Scientist: The target is the Peptidase C-terminal archaeal/bacterial domain-containing protein from Oscillatoriales.

Target sequence: MVTLNTIPALAQEENKEANFDSLILSPGFSPNLTSEGGQVQGYTNGSFPLSSKANSDRNGNPCIGYGDTTPDHKLVLEQDFSNLTVKVNSQGQGTTLVIQGPDNQTFRCGDGIESTNDAIVKDQIWKAGTYWIWVGTVDSGKMLNYTLTVRE

Starting minibinder: ETEAERRHRSAMETIDEMIEQFRRAGSERERRRWTRRAVIYAANLPKGPEVVAEVRRRLAEAARQ

In silico complex, binder last:
């Protein structure tokens, strides 16, 4: 007999579900593939200040922009990675990135201000586990289509 | 110290670091990047317009050094 108690527990665990598709990556993944690779699509939305997640990241970068309170993507790293670059392509329309690590306390933040205006995080020492990604905008409430790409 | 006061202090420390990066910037383009980041960051804080005004004042002062 499947009990109703199981359903409530699963619903609570889904509080961390993301708005769009997830990434599940092992070393040697193809950054240009959407299925089993390093690429996903989505769109920005919302006026929630992403600085509420963290003032700054592990490297002292400020966390800026506006987005949804719900993460946009789940990123699962099946092994440690020495280096990863996470880049948003929205044709330079002013995006930002906030990435929460598996310990829920380590953040990585990026933007493309006065460069391409497409958000970028390039960092070292990515531990295996589950990451949560918010894709935000410099201007509050903008809905921008994007492609997010992860590469080594 | 309250949680709000702790968050404010942490935010001001983040602003201090951005102004220091502005001072150390090696080009006008890099200074503009740090200016815009600092202003966007400040605008997201409680009493954002007041903090933005203070950030702009401090950046103007730093630019004269």
């Amino acid at each position: 007999m499947v009990t109703l108690n199981t359903i409530p527990a699963l619903a609570q665990e889904e509080n961390k579900e993301a708005n769009f598709d997830s990434l599940i990556l092992s070393p040697g993944f193809s950054p240009n593939l959407t299925s089993e690779g390093g690429q996903v699509q989505g769109y920005t939305n919302g006026s929630f200040p992403l600085s509420s997640k963290a003032n700054s990241d592990r490297n002292g970068n400020p966390c800026i922009g506006y987005g949804d309170t719900t993460p946009d993507h789940k990123l699962v790293l099946e092994q440690d990675f020495s280096n990863l670059t996470v880049k948003v392509n929205s044709q330079g329309q002013g995006t930002t990135l906030v990435i929460q690590g598996p310990d829920n306390q380590t953040f990585r933040c990026g933007d493309g201000i006065e460069s391409t205006n497409d958000a970028i995080v390039k960092d070292q020492i990515w531990k295996a586990g589950t990451y949560w990604i918010w894709v935000g905008t410099v201007d509050s409430g903008k809905m921008l289509n994007y492609t997010l790409t992860v590469r080594e | 110290e309250t949680e709000a006061e702790r968050r404010h202090r942490s935010a001001m420390e983040t602003i201090d670091e951005m102004i220091e990066q502005f001072r150390r910037a090696g080009s006008e383009r890099e200074r503009r990047r740090w200016t815009r980041r600092a202003v966007i960051y400040a605008a997201n804080l409680p009493k954002g317009p007041e903090v933005v005004a203070e950030v702009r004042r401090r950046l103007a002062e730093a630019a004269r050094q």

All structures and binding effects here are computed, and would need experiments to confirm them.

What do Arg33His, Arg36Leu and Tyr41Ser together do to affinity?

Colleague: They reduce predicted affinity. All three lie in the binder's second helix, where Arg33 rests against the target's Ile113 and Glu114, and Arg36 against Ile113. Tyr41 covers target Asn55, Pro62 and Ile64 and hydrogen-bonds to Asn55. The mutant cannot be placed reliably. Losing the ring may matter, but its effect isn't isolated.

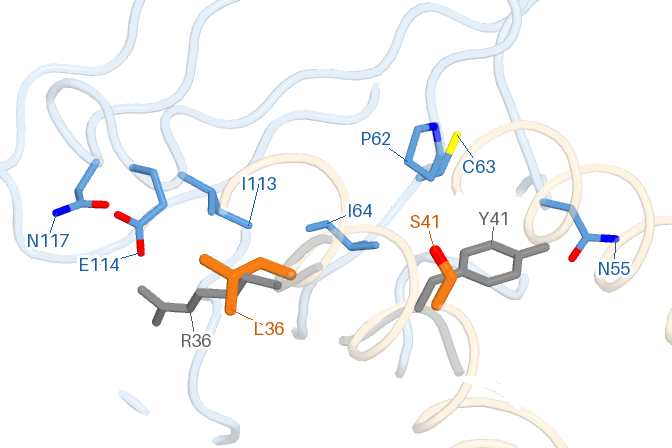
Tyr41Ser and Arg36Leu are laid onto the starting pose, old side chains gray and new ones orange, with target residues including Asn55, Ile64 and Ile113 in blue. In every panel, a dashed line is a polar contact in that particular model; the text goes by what most predictions agree on, which may be fewer bonds.

Scientist: Is Ser10Asn with Arg33Tyr a neutral change for binding?

Colleague: Yes, it is predicted to be about neutral. Ser10, in the first helix, hydrogen-bonds to target Asn55. The mutant docks differently, with neither Asn10 nor Tyr33 in lasting contact, so a similar result conceals a different interface. The starting design remains the template for further substitutions.

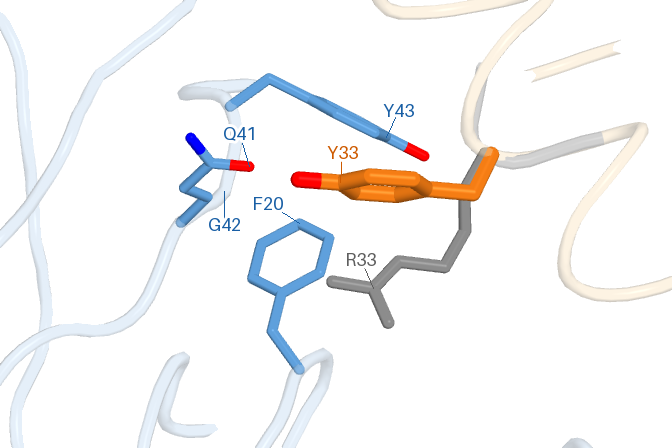
Arg33Tyr is shown with the old binder laid onto the new pose, near target Phe20, Gln41, Gly42 and Tyr43.

Scientist: Should I prioritize Ser10Glu with Arg33Thr when choosing binders to make?

Colleague: Yes; predicted binding rises, and this mutant becomes the template. Glu10 only grazes target Asn55, giving up serine's hydrogen bond, while the shorter Thr33 still meets Ile113 and Glu114. Elsewhere, binder Asn44 gains a hydrogen bond to the target's Gly65 backbone, and binder Arg37 stops packing against Asp111. Neither substitution can take sole credit.

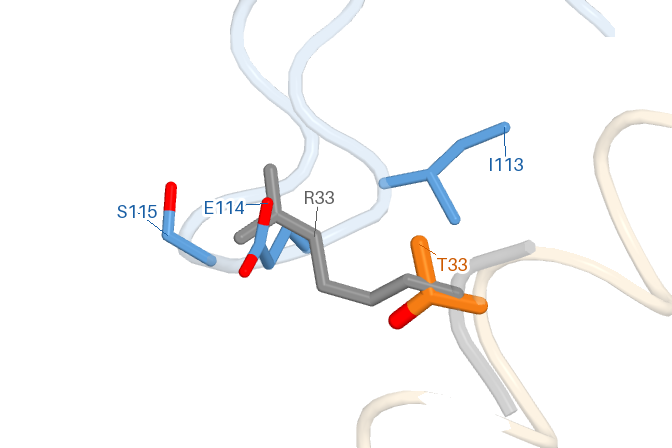
Arg33Thr is shown beside target Ile113, Glu114 and Ser115.

Scientist: Should Glu10Asp with Ile40Arg go into the affinity-maturation round?

Colleague: No; the pair is expected to undermine binding severely. Glu10 has little contact to lose, but Ile40, in the second helix, sits against the target's hydrophobic Ile64 and Val138. No dependable pose emerges. A charge on that patch is the likelier problem, though both positions change.

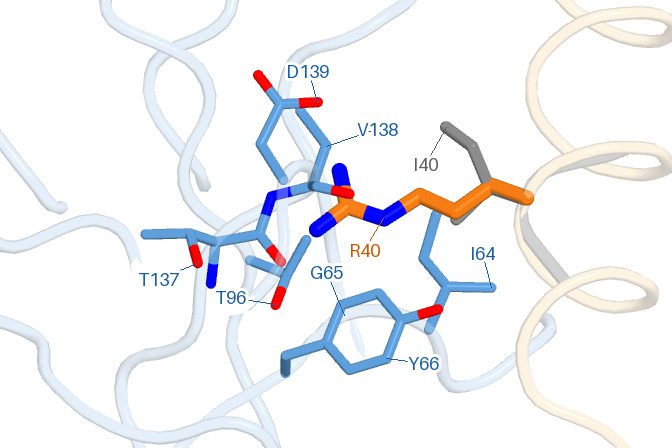
Ile40Arg is laid onto the template's pose near target Ile64, Val138 and Asp139.

Scientist: What happens to affinity with Arg7Thr and Arg37His?

Colleague: It drops sharply in the prediction. First-helix Arg7 hydrogen-bonds to the target's Ser52 backbone, and second-helix Arg37 forms a salt bridge with Asp111. A shorter, mostly uncharged histidine would probably not sustain that bridge, but the mutant's placement is too uncertain to tell.

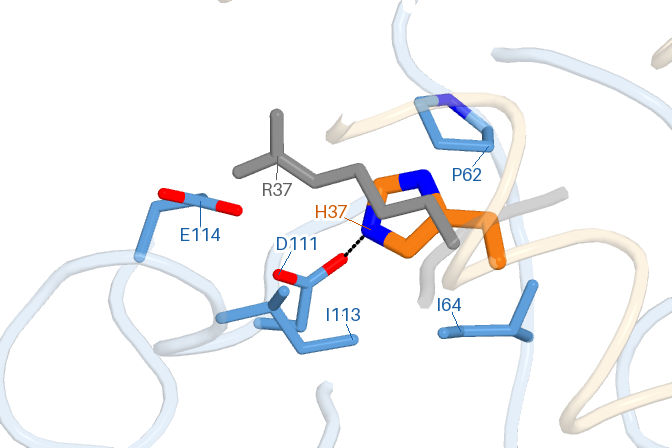
Arg37His is shown near target Asp111, Ile113 and Glu114.

Scientist: Is Ala11Gly with Asn44Asp neutral?

Colleague: No, it's predicted to be detrimental. In the first helix, Gly11 loses alanine's faint contact with target Asn55. In the second, Asp44 still lies against target Pro49 and Tyr66 and hydrogen-bonds to Tyr66, but loses the bond to Gly65's backbone. Aspartate lacks asparagine's side-chain donor, and glycine can loosen a helix, so either could contribute.

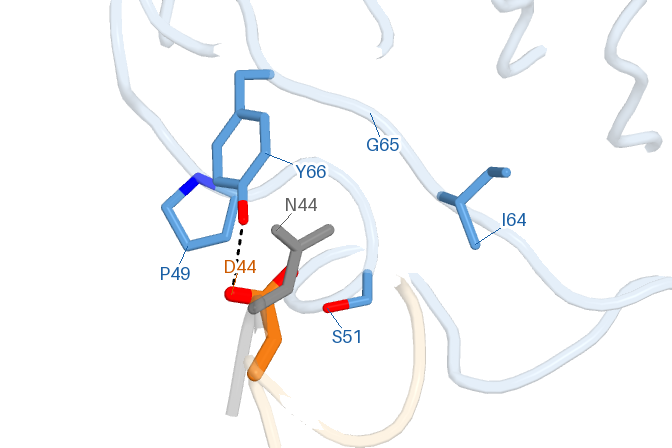
Asn44Asp is shown with target Pro49, Gly65 and Tyr66.

Scientist: Should I prioritize Ile40Leu?

Colleague: No, deprioritize it; modelled binding falls. Ile40 fits against target Ile64 and Val138, whereas the leucine mutant has no convincing docked position. Leucine is the same size and also hydrophobic, but branches farther from the backbone, which suggests that shape matters here.

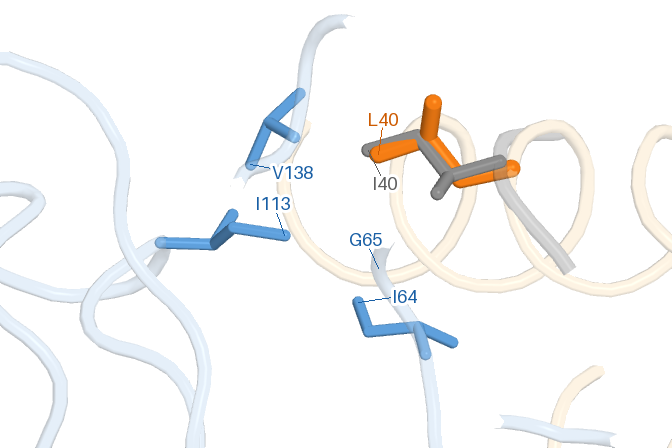
Ile40Leu is shown with target Ile64, Gly65, Ile113 and Val138.

Scientist: Does Tyr41Phe belong in the maturation round?

Colleague: Yes; it is predicted to boost binding greatly, and it joins the template. Phe41 keeps the ring's contacts with target Ser51, Asn55 and Ile64, shedding only the hydroxyl and its hydrogen bond to Asn55. Burying a hydroxyl means stripping away its water, and here that may cost more than the bond repays.

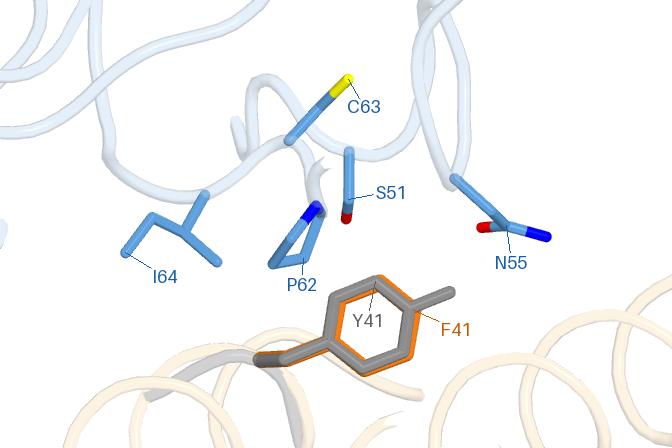
Tyr41Phe is shown with target Ser51, Asn55 and Ile64.

Scientist: What do Glu10Lys, Thr33Asp and Ile40Arg do to affinity?

Colleague: They greatly reduce computed affinity. Lys10 still skims target Asn55, and Asp33 keeps Ile113 and Glu114, though it puts like charges close together. Arg40 retains target Val138 and gains a salt bridge to Asp139, but both it and binder Phe41 lose Ile64. Binder Arg37 adds packing against Asp111 and Ile113, apparently too little to compensate.

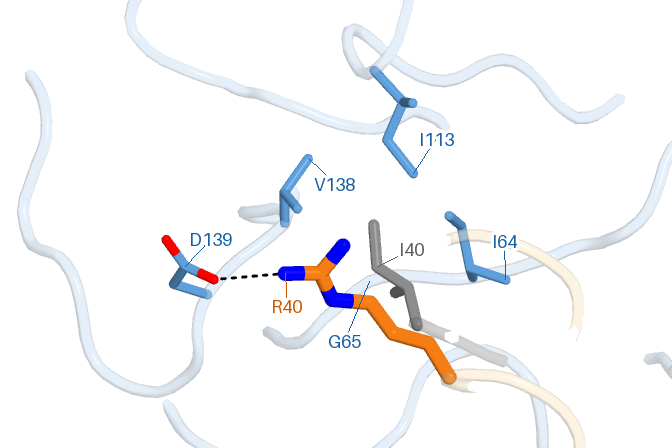
Ile40Arg is shown among target Ile64, Val138 and Asp139.

Scientist: Is the combination of Arg7Leu, Arg29Ala and Phe41Arg neutral?

Colleague: No, it's highly detrimental to predicted binding. In the template, Arg7 only brushes target Ser52, and second-helix Arg29 has no lasting contact, while Phe41 nestles against Ser51, Asn55 and Ile64. Swapping that ring for a flexible, charged chain is the main suspect, although there is no trustworthy pose to inspect.

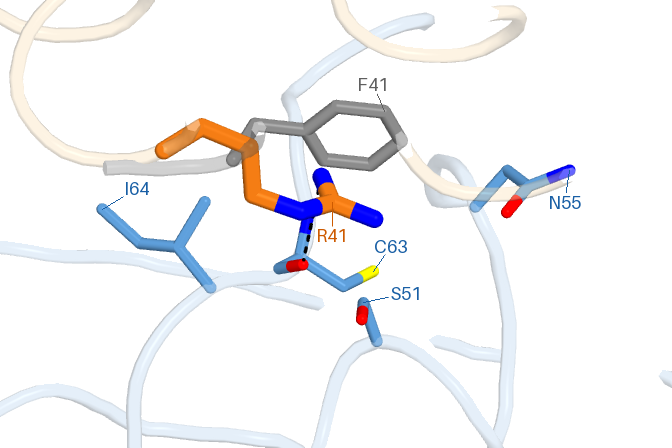
Phe41Arg is shown with target Ser51, Asn55, Cys63 and Ile64.

Scientist: Should Ile40Lys alone be a priority?

Colleague: No; expected binding falls steeply. Like arginine, Lys40 keeps target Val138, loses Ile64 and forms a salt bridge with Asp139. Binder Arg37 also gains packing against Asp111. With the substitution isolated, the inference is firmer: a salt bridge seems a poor trade for isoleucine's hydrophobic fit.

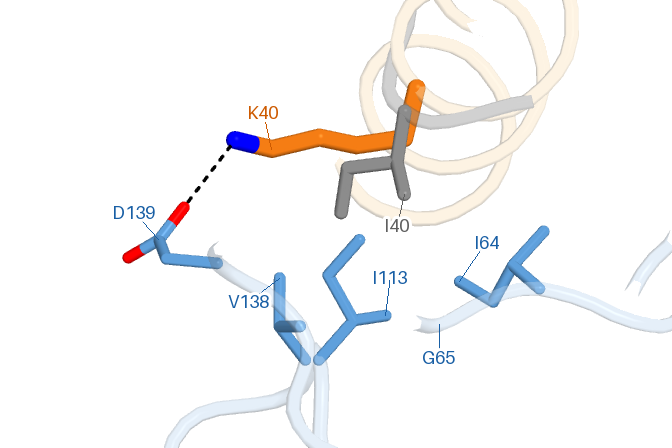
Ile40Lys is shown with target Ile64, Val138 and Asp139.

Scientist: Should Ala11Leu with Arg37Glu go into maturation?

Colleague: No; together they badly undermine predicted binding. Ala11 scarcely reaches target Asn55, while Arg37 lies against Pro62 and pairs with Asp111. The mutant's pose is unresolved. Glutamate would be expected to repel the target's Asp111, though crowding by the larger Leu11 cannot be excluded.

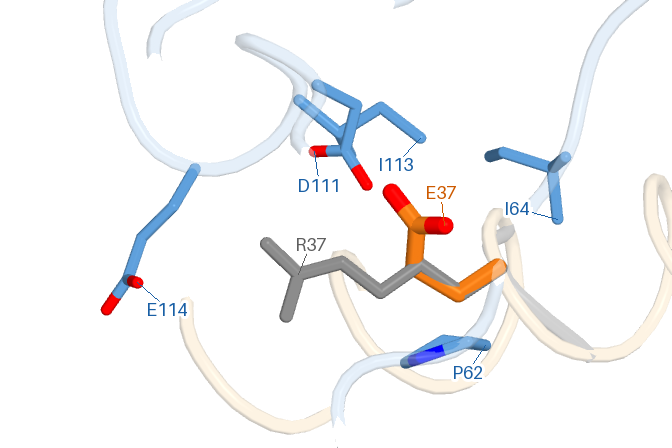
Arg37Glu is laid onto the template's pose near target Pro62, Asp111 and Glu114.

Scientist: How do Glu10Gln and Thr14Tyr affect affinity?

Colleague: They lower predicted affinity by a large margin. Gln10 remains at the fringe of target Asn55. First-helix Thr14 rests on Asn55, and Tyr14 extends that contact to target Ser56 and Pro62, with a hydrogen bond to Gly60's backbone. Binder Met18, however, loses Pro62. The ring may displace a useful neighbour, so added contacts need not help.

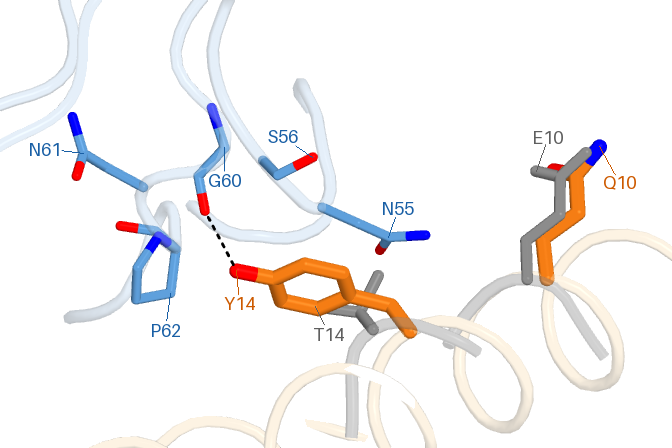
Thr14Tyr and Glu10Gln are shown with target Asn55, Ser56, Gly60 and Pro62.

Scientist: Is Thr33Trp neutral as far as binding goes?

Colleague: No, it's computed to be very harmful. Thr33 tucks against target Ile113 and Glu114, and with tryptophan the binder finds no reliable position. A bulky, rigid ring may fit poorly by this loop. That would agree with the histidine and tyrosine mutants, neither of which clearly keeps the pose, though both carry other substitutions.

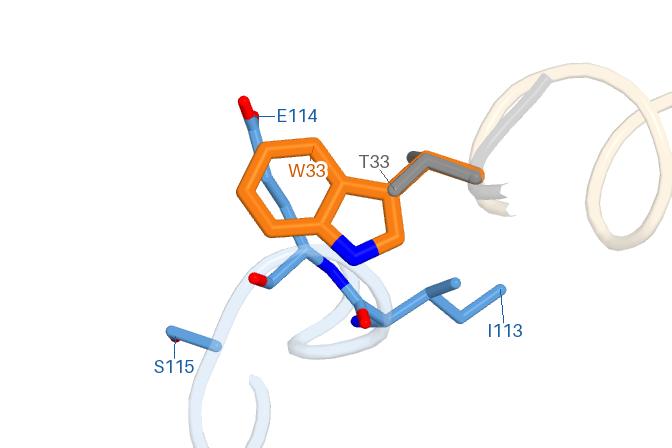
Thr33Trp is laid onto the template's pose beside target Ile113, Glu114 and Ser115.

Scientist: Should I prioritize Glu10His with Arg29Asn?

Colleague: There's no particular reason to; predicted binding is about unchanged, so the template stays. His10 grazes target Asn55 just as glutamate does. Asn29 hydrogen-bonds to the target's Glu114 backbone, where Arg29 has no steady partner, but this brings no evident net benefit.

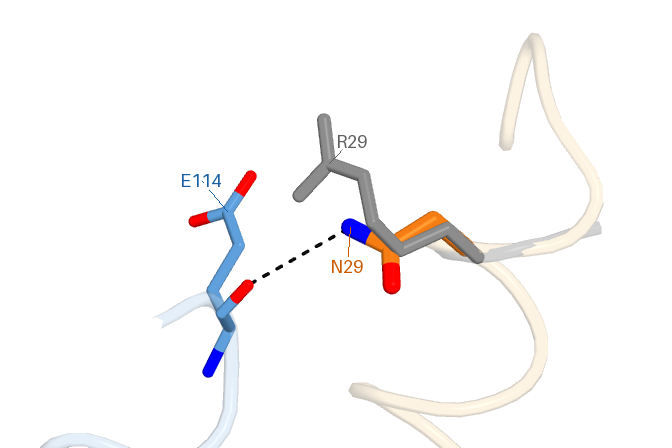
Arg29Asn is shown beside target Glu114.

Scientist: Should Glu28Pro, Thr33Ile and Asn44Gly go into the maturation round?

Colleague: Yes; they strongly boost predicted binding, and all three enter the template. Position 28, early in the second helix, has no lasting target contact before or after. Ile33 keeps target Ile113 and Glu114, perhaps offering Ile113 a more hydrophobic partner. Gly44 gives up the hydrogen bond to target Tyr66 and only brushes Pro49, Ser51 and Tyr66. The contacts don't explain so large a gain or single out its source.

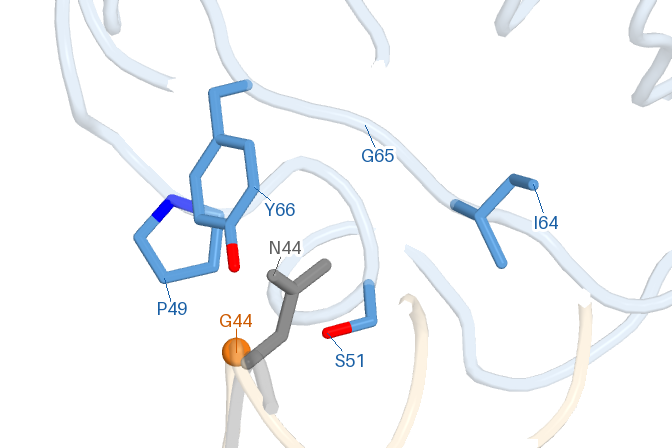
Asn44Gly is shown with target Pro49, Ser51 and Tyr66.

Scientist: What do Arg36Leu and Gly44Met do to affinity?

Colleague: They leave modelled affinity about where it is, and neither is kept. Leu36 leans on target Ile113 as arginine does, suggesting that this contact needs no charge. Met44 spreads across target Pro49, Ile64, Gly65 and Tyr66, so there is room for a long side chain, with no clear reward for filling it.

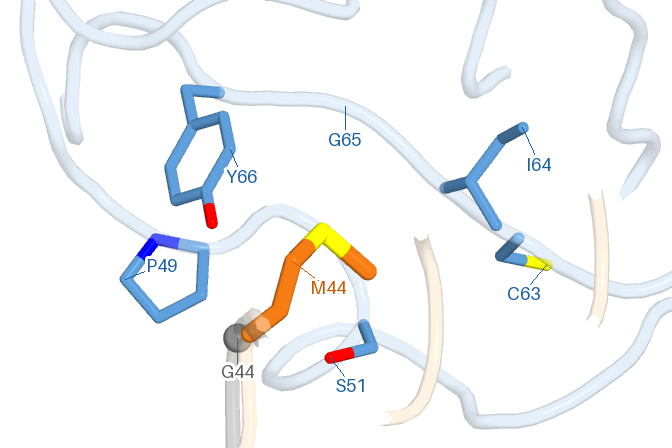
Gly44Met is shown with target Pro49, Ile64, Gly65 and Tyr66.

Scientist: Are Met12Gln, Ile33Lys and Gly44Ser neutral together?

Colleague: Yes, roughly neutral in the prediction, so the template stands. First-helix position 12 stays out of steady contact. Lys33 preserves the packing against target Ile113 and Glu114, while Ser44 hydrogen-bonds to Ser51 and meets Tyr66. The target's Glu114 switches its salt bridge from binder Arg37 to Arg32, which also packs against it. These shifts may offset one another.

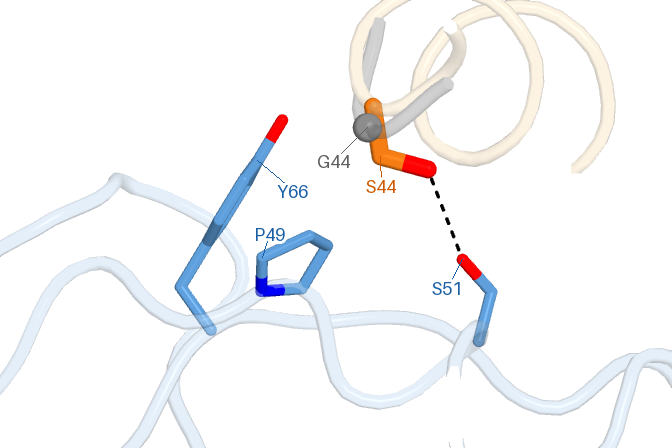
Gly44Ser is shown with target Pro49, Ser51 and Tyr66.

Scientist: Which design is best overall?

Colleague: The one carrying Ser10Glu, Glu28Pro, Arg33Ile, Tyr41Phe and Asn44Gly relative to the start. It is predicted to bind far better than the starting design, with a confidently modelled interface.

Its sequence: ETEAERRHREAMETIDEMIEQFRRAGSPRERRIWTRRAVIFAAGLPKGPEVVAEVRRRLAEAARQ

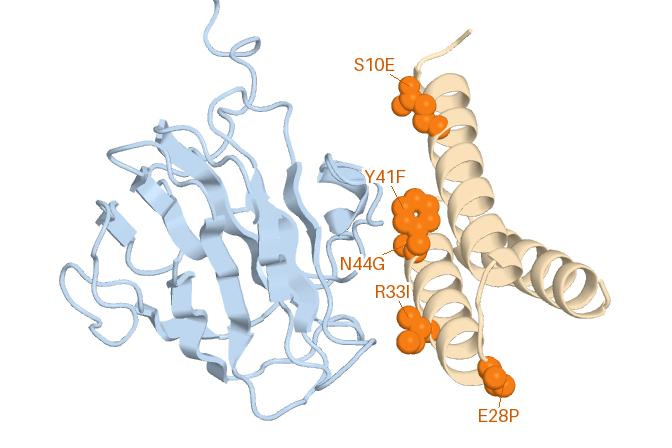
The whole final complex is shown with the target pale blue, the binder pale orange and side chains that differ from the start as orange spheres.

Scientist: What does this target want from a binder?

Colleague: The predictions favor a closely fitted hydrophobic centre against a site made mostly of loops. That means isoleucine at binder position 40, against target Ile64 and Val138, and phenylalanine at 41, against Ser51, Asn55 and Ile64. They also appear to favor arginine at 37, pairing with the target's acidic Asp111 and Glu114, although it is never replaced alone.

Around that centre, binder Thr14 meets target Asn55, binder Met18 and Trp34 meet Pro62, and binder Arg29 hydrogen-bonds to the Glu114 backbone. Positions 33 and 36 lie against target Ile113, where non-aromatic chains seem suitable: isoleucine or lysine at 33, arginine or leucine at 36. Position 10 looks tolerant, and 44 accommodates glycine, serine or methionine in the combinations seen.

The predictions argue against a positive charge or even leucine at 40, tyrosine's hydroxyl at 41, and tryptophan at 33. Less directly, they discourage losing the ring at 41, removing the positive charge at 37, or placing tyrosine at 14. They favor preserving the hydrophobic fit over adding a hydrogen bond or salt bridge at its expense.